Designing a minibinder for a cupin domain

The binder covers a patch of strands and neighbouring loops where aromatic, proline and charged side chains lie close together. This surface belongs to an (S)-ureidoglycine aminohydrolase cupin domain-containing protein from Pseudomonadota. All structures and outcomes here are model predictions, and experiments might show otherwise.

Target sequence: MTSSAPHLHQASSRTDLVDWGAQPDALEGTSHSTGRLVHKGPNNQPESGLWVCTPGRWRLAIPRDELCHFVAGRATYRSDVGEVIEVSAATVVMFPAGWAGECTVHETIRNIYMLA

Starting binder, a 93-residue minibinder: DEEEEAKEEVEEVKEEAEEKGEVDDELVRRVARIFERLVLRNASKPEQMKFRRHRDKFFKSKEFKKNKEAIFYRIFDAVMDGDEEDQYNIFKQ

Each candidate makes substitutions in the parent sequence, the best binder up to that point, and is compared with it.

1. Q: Isoleucine in place of Gln48 and tyrosine in place of Arg52 alter the binder's third helix, where Gln48 grazes target Pro63 and Arg52 packs against target Pro24. Does predicted binding retain, exceed or fall short of the parent's level? A: It falls far short, and no reliable binding arrangement emerges. Branched isoleucine or bulky tyrosine may fit poorly beside these prolines.

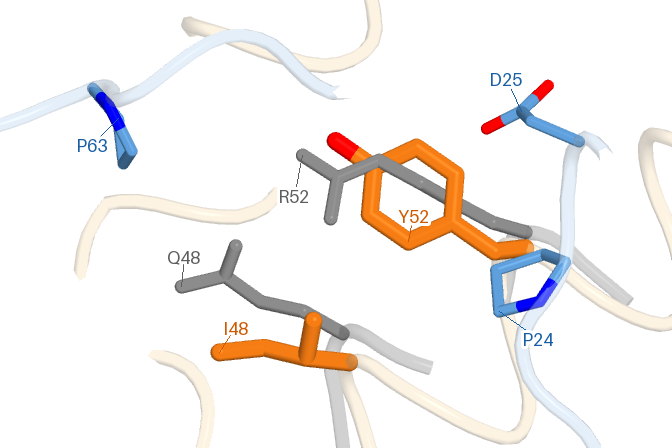
Tyr52 and Ile48, laid onto the parent's pose near target Pro24, Asp25 and Pro63, with old side chains gray, new ones orange and target residues blue. In every panel, a dashed line is a polar contact in that particular model; the text goes by what most predictions agree on, which may be fewer bonds.

2. Q: Arg52 rests on target Pro24, and Arg55 forms a salt bridge with target Asp25. What do isoleucine in place of Arg52 and leucine in place of Arg55 do to predicted affinity? A: They lower it sharply, leaving the binder's placement uncertain. Leucine cannot pair with aspartate, a plausible cost, though isoleucine may contribute.

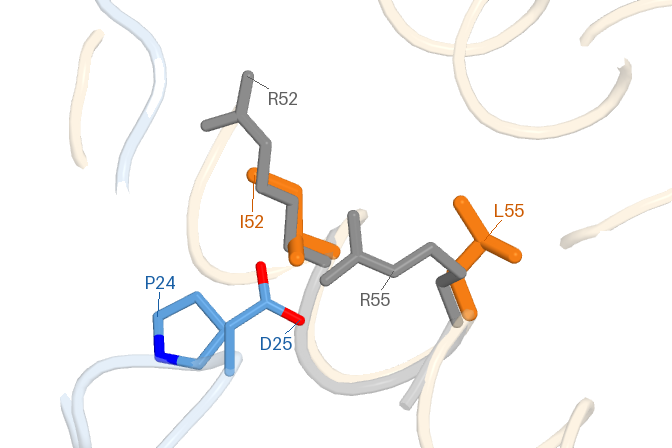
Isoleucine at 52 and leucine at 55, near target Pro24 and Asp25.

3. Q: Neither Val10 nor His54 steadily contacts the target. With alanine in place of Val10 and glutamine in place of His54, is the modelled grip tighter? A: Seemingly not; it stays similar. The new residues also make no steady contact, which probably explains why.

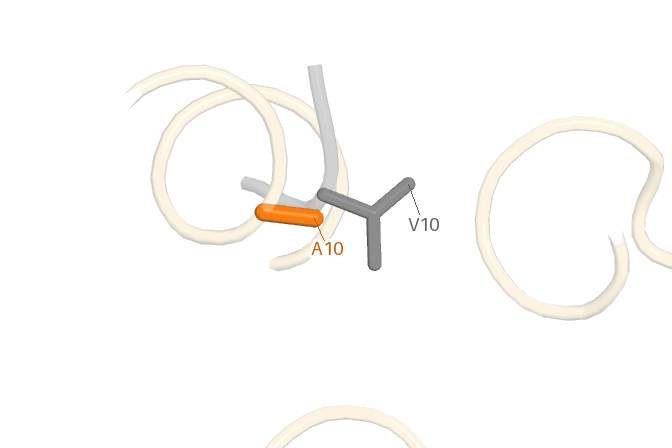
Alanine in place of Val10, with no target residue close enough to draw.

4. Q: Pro46 packs on target Trp20, while Arg53 hydrogen-bonds to the target backbone at Trp20 and Ala22 and leans on Gly21 and Ala22. Do leucine in place of Pro46 and glutamine in place of Arg53 retain, exceed or fall short of the parent's predicted binding? A: They exceed it, and this candidate becomes the parent sequence. Leu46 still meets Trp20, Gln53 keeps both hydrogen bonds, and binder Leu40 now reaches target Pro63. Leucine may cover the aromatic ring better, but neither substitution is tested alone.

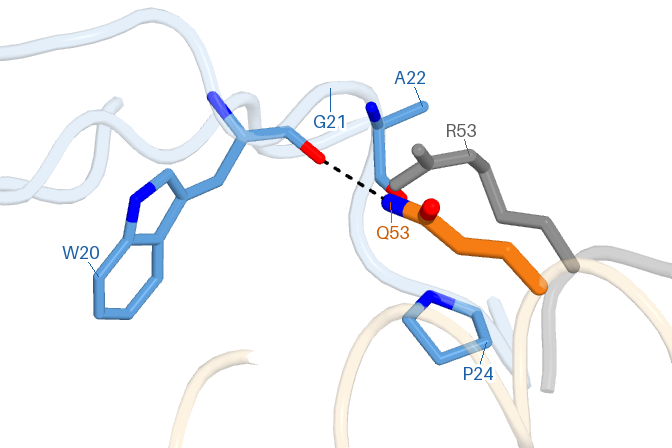
Glutamine in place of Arg53, beside target Trp20, Gly21, Ala22 and Pro24.

5. Q: Arg37, in the second helix, has no steady target partner; Arg52 packs on target Pro24 and hydrogen-bonds to the backbone of target Ala61. What do isoleucine in place of Arg37 and glutamine in place of Arg52 do to computed affinity? A: They raise it, and both carry forward into the new parent sequence. Ile37 packs against target Ala61 and Gly98, while Gln52 keeps only Pro24. The added nonpolar contact may help, though the credit cannot be divided.

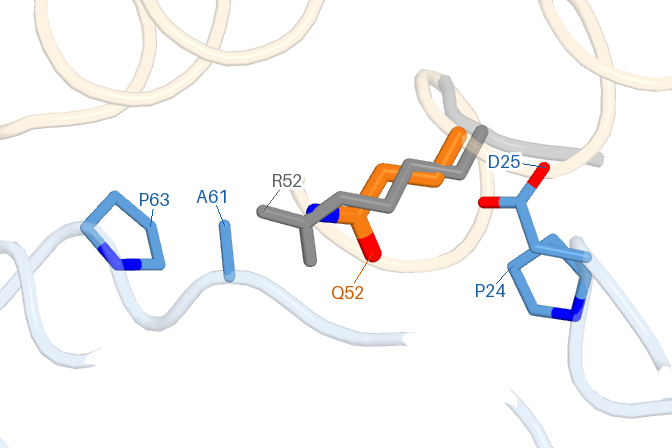
Glutamine in place of Arg52, among target Pro24, Asp25, Ala61 and Pro63.

6. Q: Arg33 lies near the like charge of target Arg59. Asp56 packs on target Pro24 and bonds to the backbone of target Asp25, despite their shared charge. With aspartate in place of Arg33 and leucine in place of Asp56, is the predicted hold tighter? A: Seemingly not; it loosens greatly. Asp33 finds no partner, and Leu56 merely rests against Asp25. The lost hydrogen bond may outweigh any relief from repulsion.

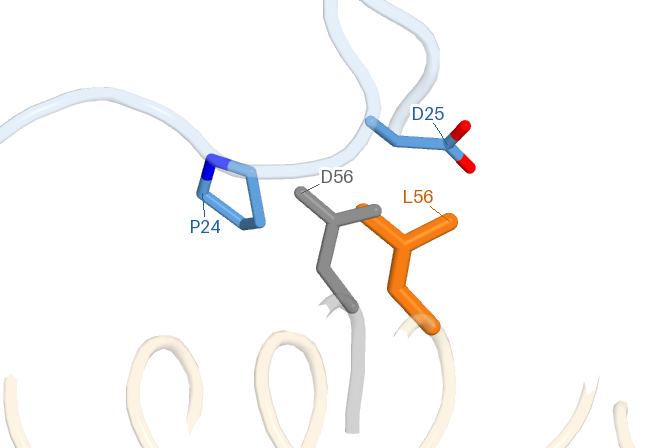
Leucine in place of Asp56, near target Pro24 and Asp25.

7. Q: Glu2 and Gln87 have no lasting target contacts. Do leucine in place of Glu2 and arginine in place of Gln87 retain, exceed or fall short of the parent's modelled binding? A: They retain it, probably because both remain outside the interface. The parent stays unchanged.

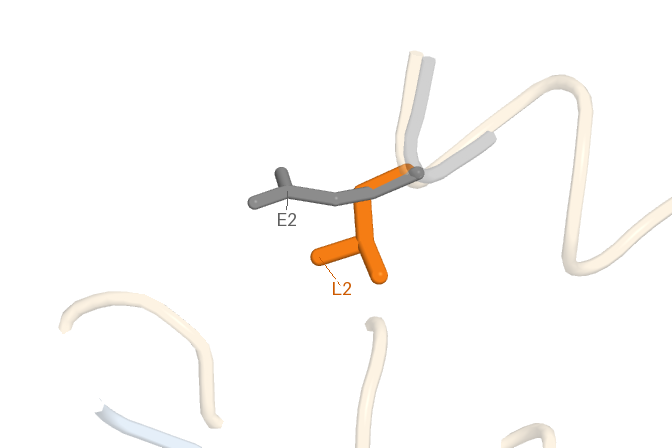
Leucine in place of Glu2, with no target residue within drawing range.

8. Q: Glu2 is off the interface, while Ala43, in a binder loop, makes a backbone hydrogen bond to target Arg64. What do leucine in place of Glu2 and serine in place of Ala43 do to expected affinity? A: Nothing meaningful, so neither is kept. Ser43 preserves the bond, as a small side chain plausibly would. Binder Glu47 loses its hydrogen bond to target Asn44 without evident cost.

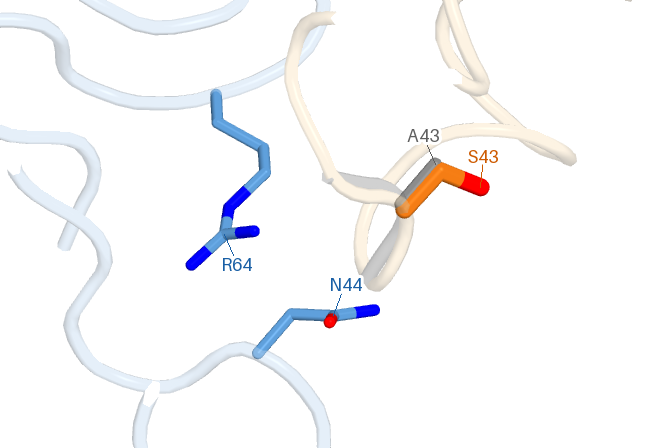
Serine in place of Ala43, near target Asn44 and Arg64.

9. Q: Gln53 bonds to the target backbone at Trp20 and Ala22, and Asp56 does so at Asp25. With serine in place of Gln53 and tyrosine in place of Asp56, is the computed grip tighter? A: Seemingly not; it is far looser. Ser53 only brushes target Pro24, and Tyr56 packs on Asp25. Serine is probably too short, and tyrosine ill-shaped, to keep those bonds.

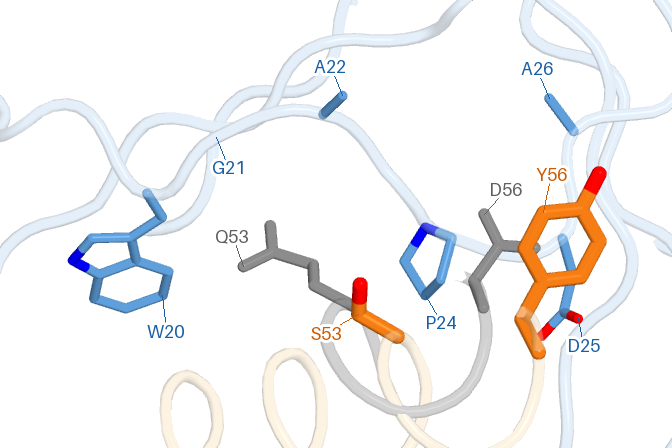
Tyrosine at 56 and serine at 53, along target Trp20 to Ala26.

10. Q: Asn42 makes a backbone hydrogen bond to target Asn44, and Gln53 bonds to the backbone of target Trp20 and Ala22. Do methionine in place of Asn42 and phenylalanine in place of Gln53 retain, exceed or fall short of the parent's predicted binding? A: They fall far short. Met42 keeps its bond and adds packing on target Gln45. Phe53 scarcely reaches target Pro24, and its ring cannot donate hydrogen bonds, making it the likelier cause.

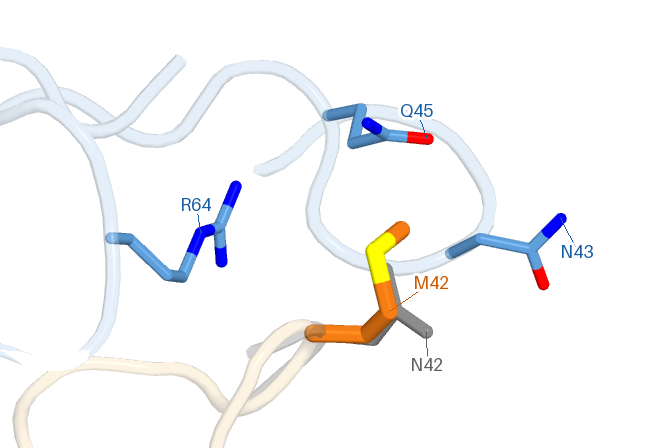
Methionine in place of Asn42, near target Asn43, Gln45 and Arg64.

11. Q: Ser44 lightly touches target Lys40 and nearby residues; Met49 packs on target Gln23 and Pro24. What do aspartate in place of Ser44 and tyrosine in place of Met49 do to modelled affinity? A: They lower it greatly. Yet Asp44 forms a salt bridge with Lys40, and Tyr49 adds packing on target Trp20 and Ser33 and a hydrogen bond to target Trp51. These gains leave the result unexplained, though binder Ile37 loses its packing, suggesting a shifted fit.

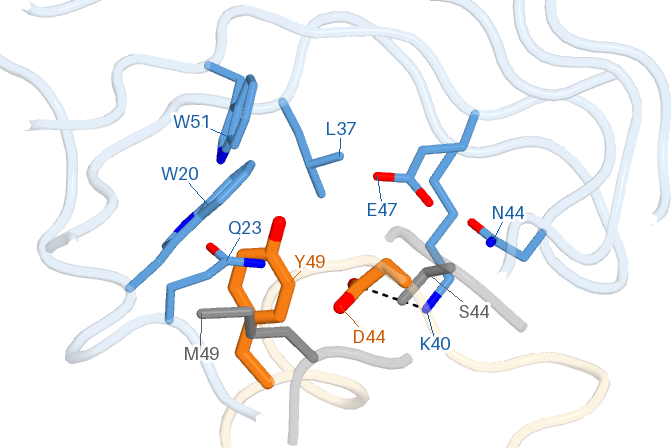
Tyrosine at 49 and aspartate at 44, near target Trp20, Gln23, Lys40 and Trp51.

12. Q: Leu40 packs on target Pro63, and Ser44 skims target Lys40, Asn44, Glu47, Arg64 and Leu115. With valine in place of both Leu40 and Ser44, is the predicted hold tighter? A: Seemingly not; it is much weaker, with no dependable bound structure. Valine may be too short at 40 or too bulky for the mostly polar surroundings of 44.

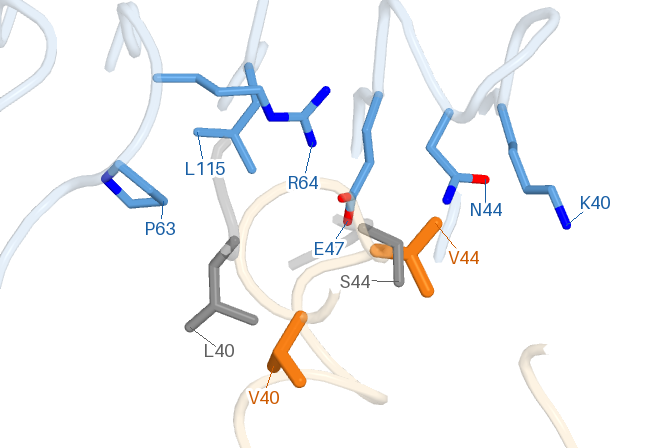
Valines at 40 and 44, near target Lys40, Glu47, Pro63 and Arg64.

13. Q: Arg33 sits near target Arg59. Lys45 packs against target Trp20, Trp51 and Tyr113, makes a backbone hydrogen bond to target Glu47 and pairs with target Glu66. Do aspartate in place of Arg33 and valine in place of Lys45 retain, exceed or fall short of the parent's computed binding? A: They fall far short, and the model finds no convincing pose. Valine lacks lysine's reach and charge, a likely cost, although Asp33 also appears in candidate 6 and may share responsibility.

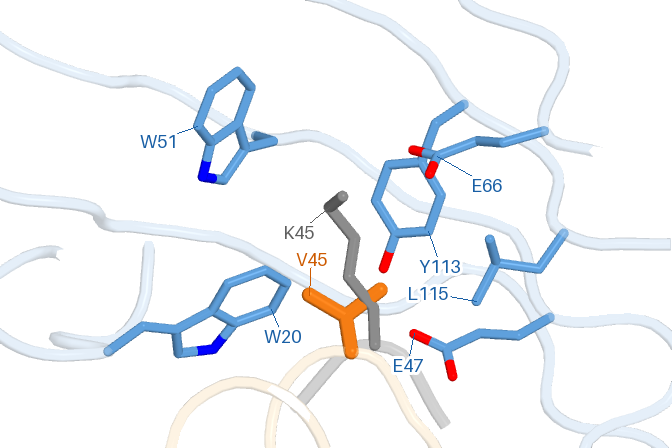
Valine in place of Lys45, near target Trp20, Trp51, Glu66 and Tyr113.

14. Q: Lys45 lies among the target's aromatic rings and pairs with its Glu66; Gln53 bonds to the target backbone. What do tyrosine in place of Lys45 and threonine in place of Gln53 do to predicted affinity? A: They lower it. Tyr45 packs on both target tryptophans and hydrogen-bonds to target Gln23 and Trp51, but loses the salt bridge. Thr53 forfeits the backbone bonds. Either loss could explain the decline.

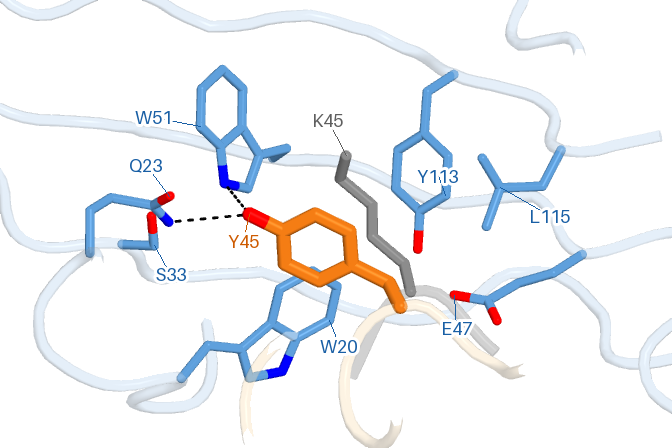
Tyrosine in place of Lys45, near target Trp20, Gln23, Trp51 and Tyr113.

15. Q: Ile37 packs on target Ala61 and Gly98, and Gln52 on target Pro24. With leucine in place of both Ile37 and Gln52, is the expected grip tighter? A: Seemingly not; it stays similar, and the parent stands. Leu37 covers Ala61 and target Pro63, while Leu52 keeps Pro24. Comparable packing apparently suffices at both sites.

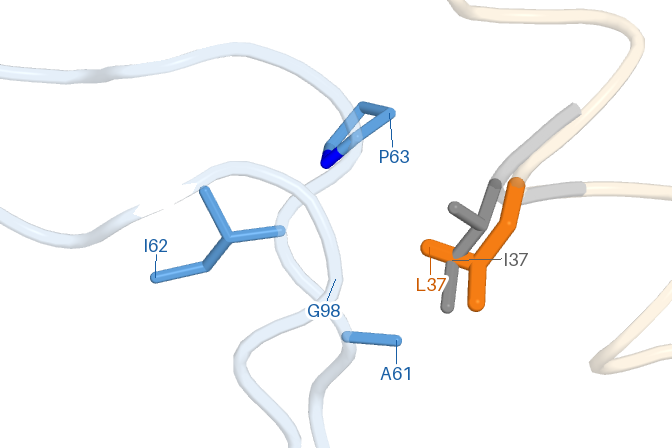
Leucine in place of Ile37, near target Ala61, Pro63 and Gly98.

16. Q: Arg41 grazes target Pro63 and Arg64, and Leu46 packs on target Trp20. Do proline in place of Arg41 and valine in place of Leu46 retain, exceed or fall short of the parent's modelled binding? A: They fall far short. Pro41 gains a backbone hydrogen bond to Arg64 and Val46 still meets Trp20, but binder Ile37 and Met49 lose target Gly98 and Pro24, respectively. A stiffer loop or shorter side chain may shift the binder.

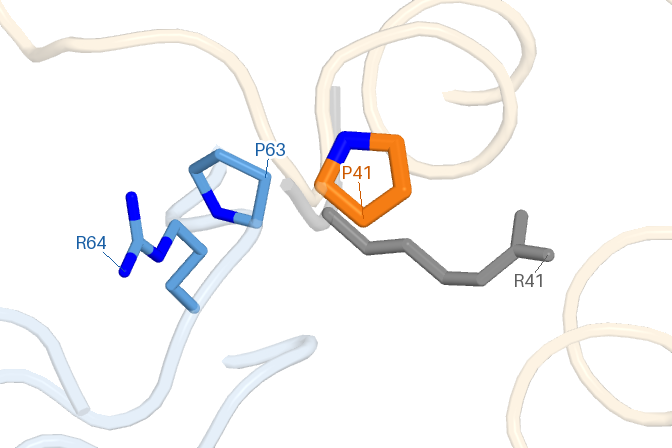
Proline in place of Arg41, beside target Pro63 and Arg64.

17. Q: Leu46 rests on target Trp20, and Gln52 on target Pro24. What do proline in place of Leu46 and arginine in place of Gln52, both starting residues, do to computed affinity? A: They lower it sharply. Both contacts persist, Pro46 also touches target Leu37, and Arg52 bonds to the backbone of target Ala61, while binder Ile37 loses target Gly98. The contacts offer little explanation, but the result suggests that at least one of Leu46 and Gln52 matters.

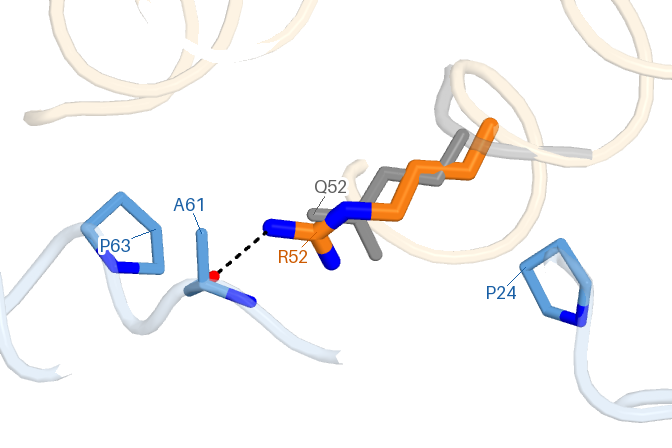
Arginine in place of Gln52, near target Pro24, Ala61 and Pro63.

18. Q: Binder Glu47 hydrogen-bonds to target Asn44, and Gln52 packs on target Pro24. With methionine in place of Glu47 and lysine in place of Gln52, is the predicted hold tighter? A: Seemingly not; it loosens. Met47 has no steady partner, Lys52 adds a bond to the backbone of target Ala61, and binder Asp56 loses its bond to target Asp25. Since candidate 8 tolerates losing the Asn44 bond, positive charge at 52 may be the greater problem.

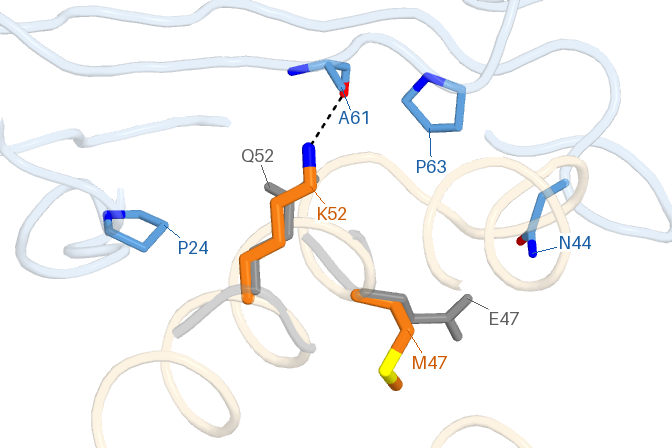
Lysine at 52 and methionine at 47, near target Pro24, Asn44, Ala61 and Pro63.

19. Q: Gln48 packs on target Pro63, and Gln53 bonds to the backbone of target Trp20 and Ala22. Do leucine in place of Gln48 and arginine in place of Gln53 retain, exceed or fall short of the parent's expected binding? A: They fall short. Those contacts survive, but binder Ile37 and Leu40 lose target Gly98 and Pro63, respectively. Either substitution may nudge the second helix away.

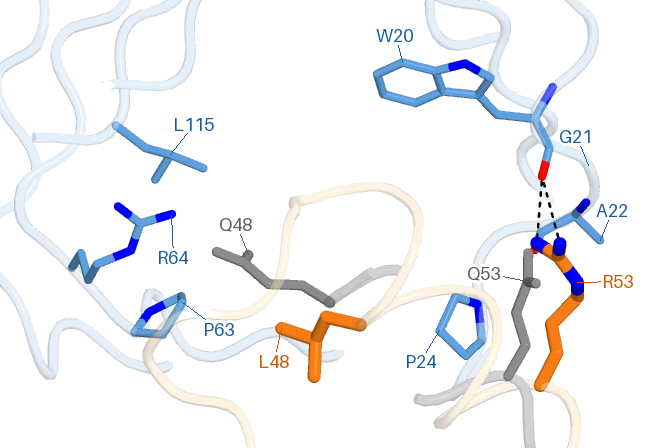
Arginine at 53 and leucine at 48, near target Trp20, Ala22 and Pro63.

The best design overall is candidate 5, carrying Ile37, Leu46, Gln52 and Gln53. Its interface is modelled with confidence, and its predicted binding is far better than the starting binder's.

Final sequence: DEEEEAKEEVEEVKEEAEEKGEVDDELVRRVARIFEILVLRNASKLEQMKFQQHRDKFFKSKEFKKNKEAIFYRIFDAVMDGDEEDQYNIFKQ

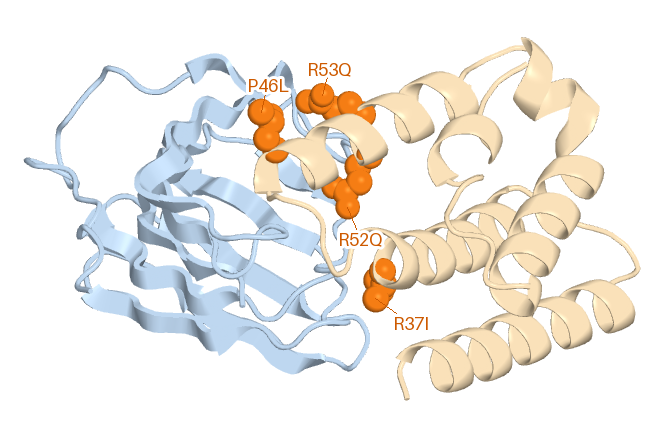
The final complex, with the target pale blue, the binder pale orange and side chains that differ from the start as orange spheres.

What does this target want from a binder? Substitutions come in pairs, so single-position preferences are inferences. The predictions favor lysine at 45, reaching past the target's aromatic rings to its Glu66, and leucine at 46 against its Trp20. Along the target's Trp20 to Asp25 stretch, they favor methionine at 49, glutamine or leucine at 52, glutamine at 53 and aspartate at 56 for backbone hydrogen bonds, and arginine at 55 for the salt bridge. Near target Ala61 and Pro63, they favor isoleucine or leucine at 37, leucine at 40 and glutamine at 48. The binder's loop suits small residues, with alanine or serine at 43 and serine at 44.

The predictions argue against short or aromatic residues at 53, nonpolar or aromatic ones at 56, positive charge at 52 and removing the charge at 45. Extra contacts or fewer like-charge neighbours do not ensure better predicted binding, especially when backbone bonds or second-helix packing are lost.